# Designing a minibinder against TonB

The target is the bacterial energy transducer TonB: MPPRSDASHLNNPAPAYPALSRRLSEQGQVLLNVYILANGAVGEINLRRSSGYPRLDEAAMAAVQRWRYLPARRGGEPIPFWYVQPIIFALNR

The starting binder is: DLKAEVFYLNAPPPDDEEDFDEIVEIASRILRKLSSGSESAETLVSLLKQRGKATNEFNEKYADEDADEDDVEEAGEKVLRYREKIIAAL

Predicted starting complex, target first:
């Protein structure tokens, strides 16, 4: 079984950068609490730390809601698990 | 014009419960470096994109029921090597 730490993103597109946020020079880090079900699907998301910009926060939550993860395992069996997912919105020169 | 980029990190494996402070700090350092607009930010962007590409390759192999387990493991190790390079570039 390969390591799971960076293998959890099957077909997981990054959030779109909101156009208005780009024009307003909004950037930041969103931290999400994600409840990953035993089948790898996302069961619940809540905002652990806001970026300071609701548009960025909402974009992150909308994208991650559709993500799939490799589930956590205990004794070889998949189990549901709370996971912290950072999303970084950056404007770069 | 500013270039808009969105990146994400996977949390470390959940061996213990204290790992989240580290991933939060790493993400904060990435944001600060990208926001600075320095020339060193271009190296970090390149590494982040390469990690993303390696992650997509790994996910594709992992979903393939016919894939060799060793090839899947090697693809996963490549993702981890880019993660290490990103940390070193901070």
């Amino acid at each position: 079984m390969p390591p799971r730490s960076d293998a959890s993103h099957l077909n997981n597109p990054a959030p779109a950068y909101p156009a208005l946020s780009r024009r307003l020079s909004e950037q930041g880090q969103v931290l999400l609490n994600v409840y990953i079900l035993a089948n790898g699907a996302v069961g619940e998301i809540n905002l652990r730390r806001s970026s300071g910009y609701p548009r960025l926060d909402e974009a992150a939550m909308a994208a991650v809601q559709r993500w799939r993860y490799l589930p956590a395992r205990r004794g070889g069996e998949p189990i549901p698990f709370w996971y912290v997912q950072p999303i970084i919105f950056a404007l770069n020169r | 014009d500013l270039k808009a980029e969105v990146f994400y990190l996977n949390a470390p494996p959940p061996d213990d419960e204290e790992d989240f402070d580290e991933i939060v700090e790493i993400a904060s350092r990435i944001l600060r470096k990208l926001s600075s607009g320095s020339e060193s930010a271009e190296t970090l962007v390149s590494l982040l994109k390469q990690r993303g590409k390696a992650t997509n390759e790994f996910n594709e192999k992992y979903a393939d029921e016919d894939a060799d387990e060793d090839d899947v493991e090697e693809a996963g190790e490549k993702v981890l090597r880019y993660r290490e390079k990103i940390i070193a570039a901070l």

All structures and effects described here come from computational prediction, not measurement.

## 1. L2S

Binder loop residue L2 rests against target L91 and R93, and its backbone hydrogen-bonds to target R22. What does serine do here?

The mutation is predicted to be neutral, so the starting design remains the incumbent. Serine cannot be placed reliably, but leucine's bulk appears dispensable.

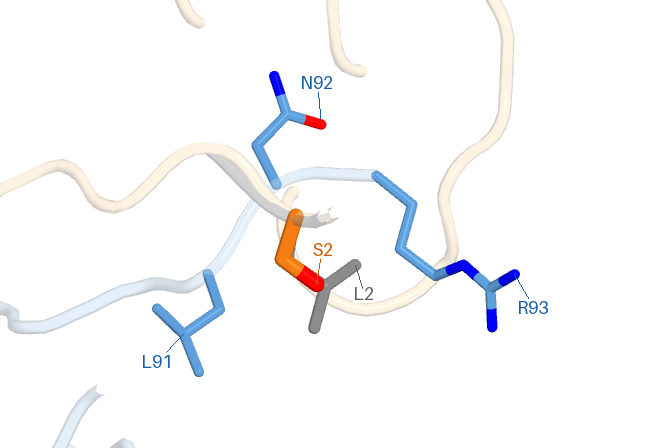
L2S beside target L91, N92 and R93, with the old side chain gray, the new one orange and target residues blue. Throughout, dashed lines are the polar contacts of just the one model drawn; the text counts only contacts that most of the models share.

## 2. L2K/Y62R

Binder L2 touches target L91 and R93, while Y62, in helix 2, touches target L10 and L70. What if both become positively charged?

The pair is predicted to be tolerated, and the incumbent stays. Neither new residue has a dependable modelled position, so contacts cannot explain why.

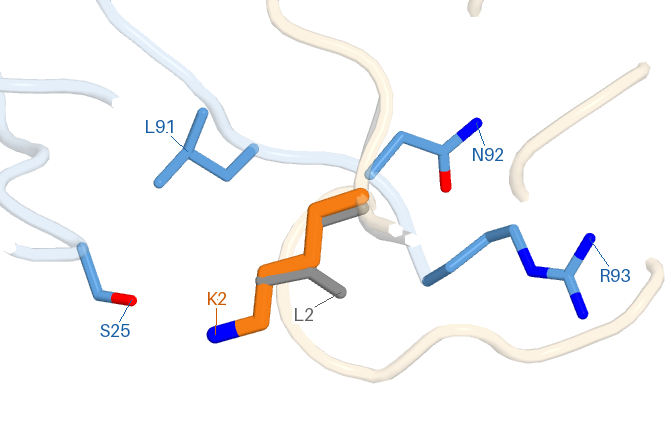
L2K with target S25, L91, N92 and R93.

## 3. N10T

Binder loop residue N10 lies against target H9 and hydrogen-bonds to it. How does threonine compare?

Affinity is expected to hold steady, and the mutant is set aside. T10 meets target R4 instead, and binder Y8 also leaves target H9, suggesting that this histidine is not an essential partner.

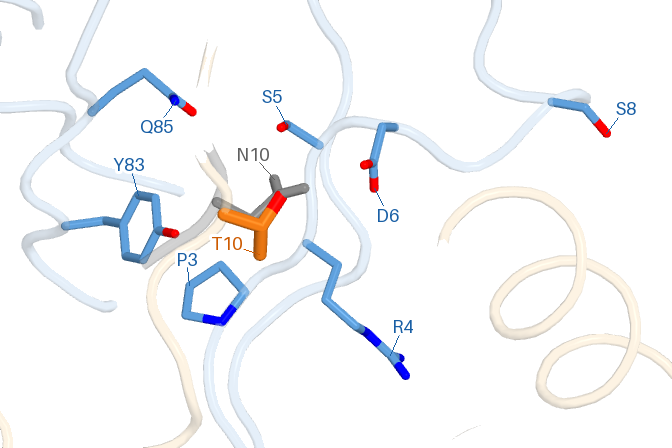
N10T with target R4, S5, D6 and nearby residues.

## 4. A4G

On the binder's strand, A4 nestles against target Y17 and R22. What follows from removing its methyl group?

A neutral effect is predicted, and alanine stays. Glycine only grazes target Y17, R22, A90 and L91, so the methyl probably contributes little.

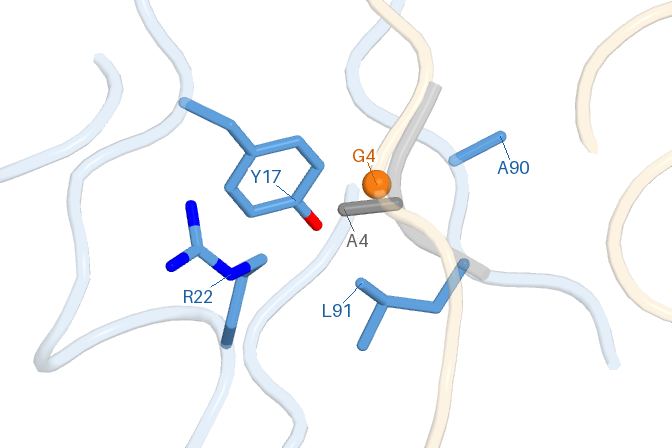
A4G with target Y17, R22, A90 and L91.

## 5. F20Y

F20, in binder helix 1, contacts target V84. Does adding a hydroxyl matter?

Tyrosine is predicted to be tolerated, without displacing the incumbent. It keeps target V84 and reaches R48, while binder K3 settles against target N92. The ring common to both residues may supply the useful packing.

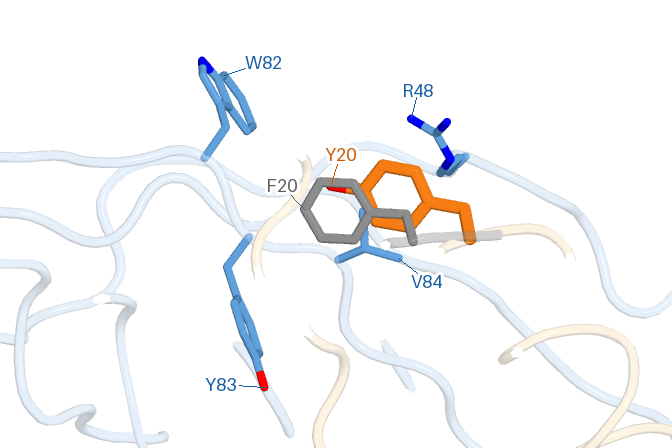
F20Y with target R48, W82, Y83 and V84.

## 6. L31R

Binder L31, in helix 1, covers target G28, I88 and A90. How does arginine fare?

The prediction is neutral, and leucine remains. Arginine still touches target G28 and I88, perhaps because its aliphatic stem stands in for leucine. Its contact with target A90 disappears, as does the hydrogen bond from binder S35 to target Q27.

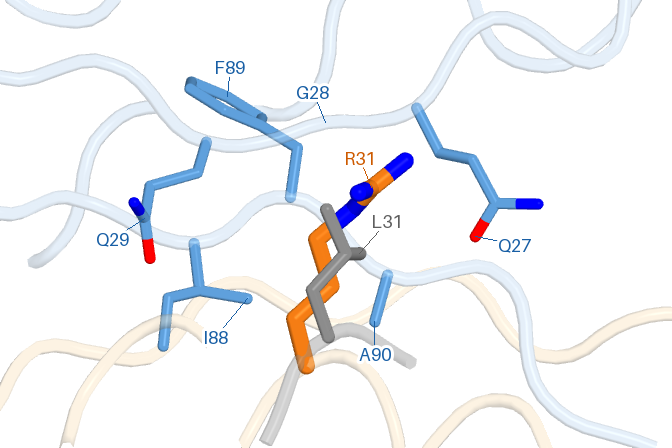
L31R with target Q27, G28, I88 and A90.

## 7. F58S

F58, in binder helix 2, has no consistent target partner. What happens when it shrinks to serine?

Little change in affinity is expected, and the incumbent stands. S58 also lacks a lasting contact. Binder N10 and T55 engage target D6 while Y8 and N10 release target H9, possibly an even trade.

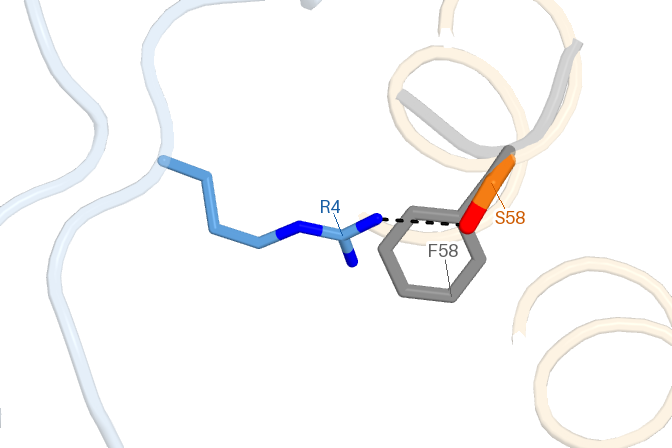
F58S near target R4, with the old binder superimposed on the new pose.

## 8. I23G

Binder I23, in helix 1, leans on target P86. What does glycine do in its place?

It is predicted to be deleterious and is dropped. Its placement is uncertain, but glycine plausibly both removes hydrophobic packing and loosens the helix.

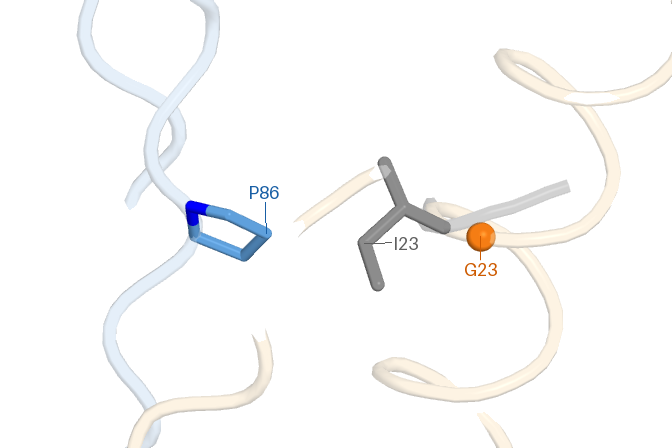
I23G with target P86.

## 9. R51F

R51, in binder helix 2, makes no persistent target contact. What if an aromatic ring replaces its charge?

The swap is predicted to be neutral and is not kept. F51 finds no regular partner either. Hydrogen bonds from binder L9 to target Q85 and binder N10 to target H9 vanish, apparently at little cost.

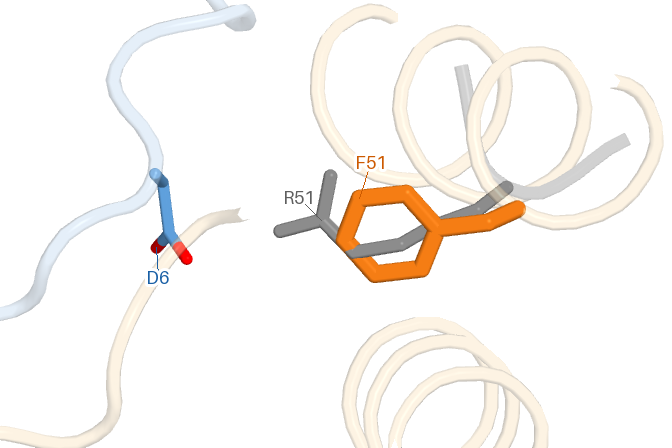
R51F near target D6.

## 10. E5P

Binder strand residue E5 shares a backbone hydrogen bond with target A90. How does proline perform here?

This mutation is expected to reduce affinity, so the incumbent stays. No trustworthy geometry emerges, but proline lacks an amide hydrogen and restricts the backbone, which probably disrupts strand pairing.

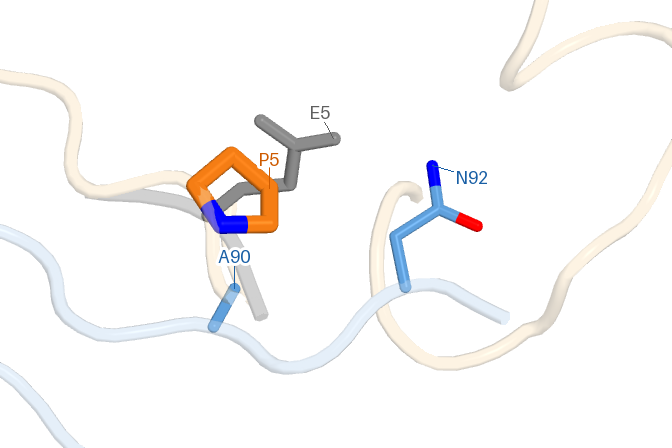
E5P with target A90 and N92.

## 11. E5Y

What if the same binder E5, paired with target A90, becomes tyrosine?

E5Y is predicted to be beneficial, and this mutant becomes the incumbent. Y5 preserves the backbone bond and adds packing against target N92, likely because its broad ring can cover the neighboring strand. Elsewhere, binder N10 switches from target H9 to S5.

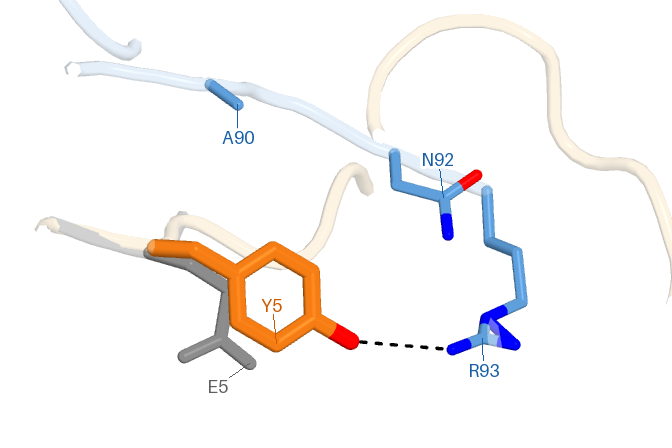
E5Y with target A90, N92 and R93.

## 12. V6I

Binder strand residue V6 sits among target A14, P15, Y17 and F89. What difference does an extra carbon make?

Isoleucine is predicted to be damaging, so valine stays. Of those target partners only A14 remains, and binder Y8 and P13 also lose contacts. The hydrophobic pocket seems too tight for the larger side chain.

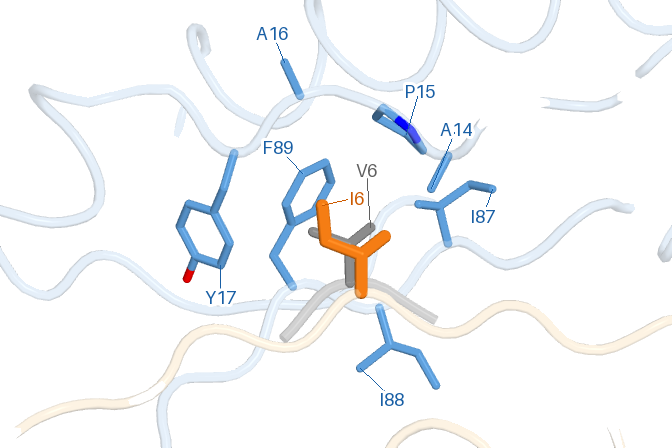
V6I with target A14, P15, Y17 and F89.

## 13. K3Y

Binder strand residue K3 pairs its backbone with that of target N92. How does tyrosine fare at this position?

Reduced affinity is expected, and lysine is retained. Y3 touches target N92, but its backbone now bonds to target A90. This suggests that the strand slips into a less favorable register.

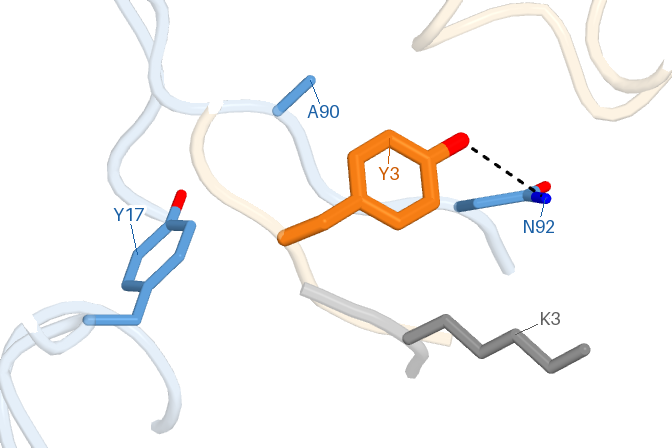
K3Y with target Y17, A90 and N92, the old binder overlaid on the new pose.

## 14. L31F

In helix 1, binder L31 still contacts target G28, I88 and A90. What comes of substituting phenylalanine?

The mutation is predicted to be strongly advantageous, making E5Y/L31F the incumbent. F31 keeps those partners and adds target Q27. A flat ring probably fits well over the surface left open by target G28, which has no side chain. More distant changes may contribute, including a salt bridge between binder R51 and target D6.

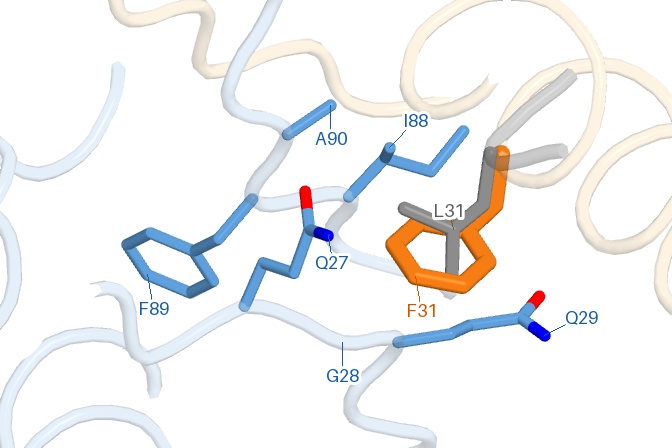
L31F with target Q27, G28, I88 and A90.

## 15. Y5E

Binder Y5 pairs with target A90 and lies against target N92. With binder F31 in place, what does restoring glutamate do?

The reversion is predicted to be deleterious, so tyrosine stays. The backbone bond survives, but packing against target N92 goes. Binder F31 also loses target A90, and binder L34 its hydrogen bond to target N92, so the tyrosine may help seat helix 1.

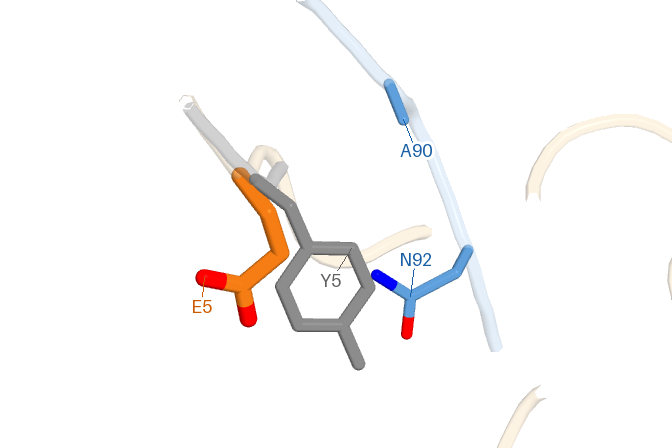
Y5E with target A90 and N92.

## 16. A27S/E60N

Binder A27, in helix 1, touches target P86 and I88, while binder E60, in helix 2, has no stable target contact. What happens when they become serine and asparagine?

Together they are expected to enhance affinity, and both join the incumbent. S27 keeps target P86 and hydrogen-bonds to target Q29, while N60 hydrogen-bonds to target N11. Binder N56 and N59 gain contacts too, although binder R51 loses its salt bridge. Short polar side chains plausibly suit these target amides, but neither mutation can be credited alone.

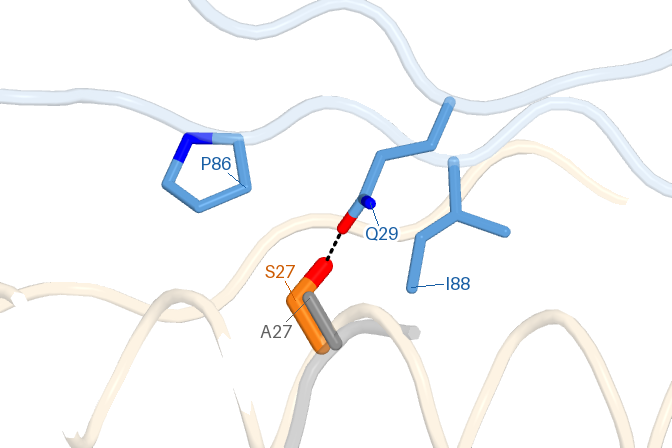
A27S with target Q29, P86 and I88.

## What TonB wants from a binder

The best design, predicted to be far better than the start, carries E5Y/A27S/L31F/E60N: DLKAYVFYLNAPPPDDEEDFDEIVEISSRIFRKLSSGSESAETLVSLLKQRGKATNEFNNKYADEDADEDDVEEAGEKVLRYREKIIAAL

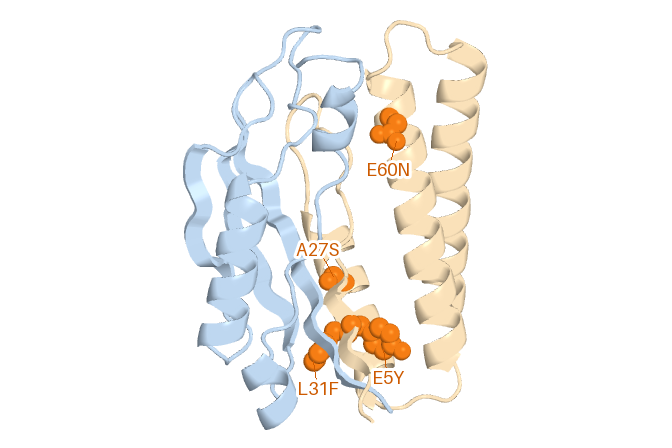
The final complex, with the target pale blue, the binder pale orange and side chains that differ from the start as orange spheres.

The predictions favor a binder strand whose K3, Y5 and F7 backbones pair with target N92, A90 and I88. Along it, they prefer tyrosine at position 5, against target N92, and compact valine at 6, in the pocket lined by target P15, Y17 and F89.

In binder helix 1, they favor phenylalanine at 31, over target G28, I88 and A90, and isoleucine rather than glycine at 23. Serine at 27 and asparagine at 60 are supported as a pair, offering hydrogen bonds to target Q29 and N11.

Binder positions 2, 4, 10, 20, 51, 58 and 62 appear indifferent to the substitutions tried. The predictions argue against tyrosine at 3, proline or glutamate at 5, isoleucine at 6 and glycine at 23.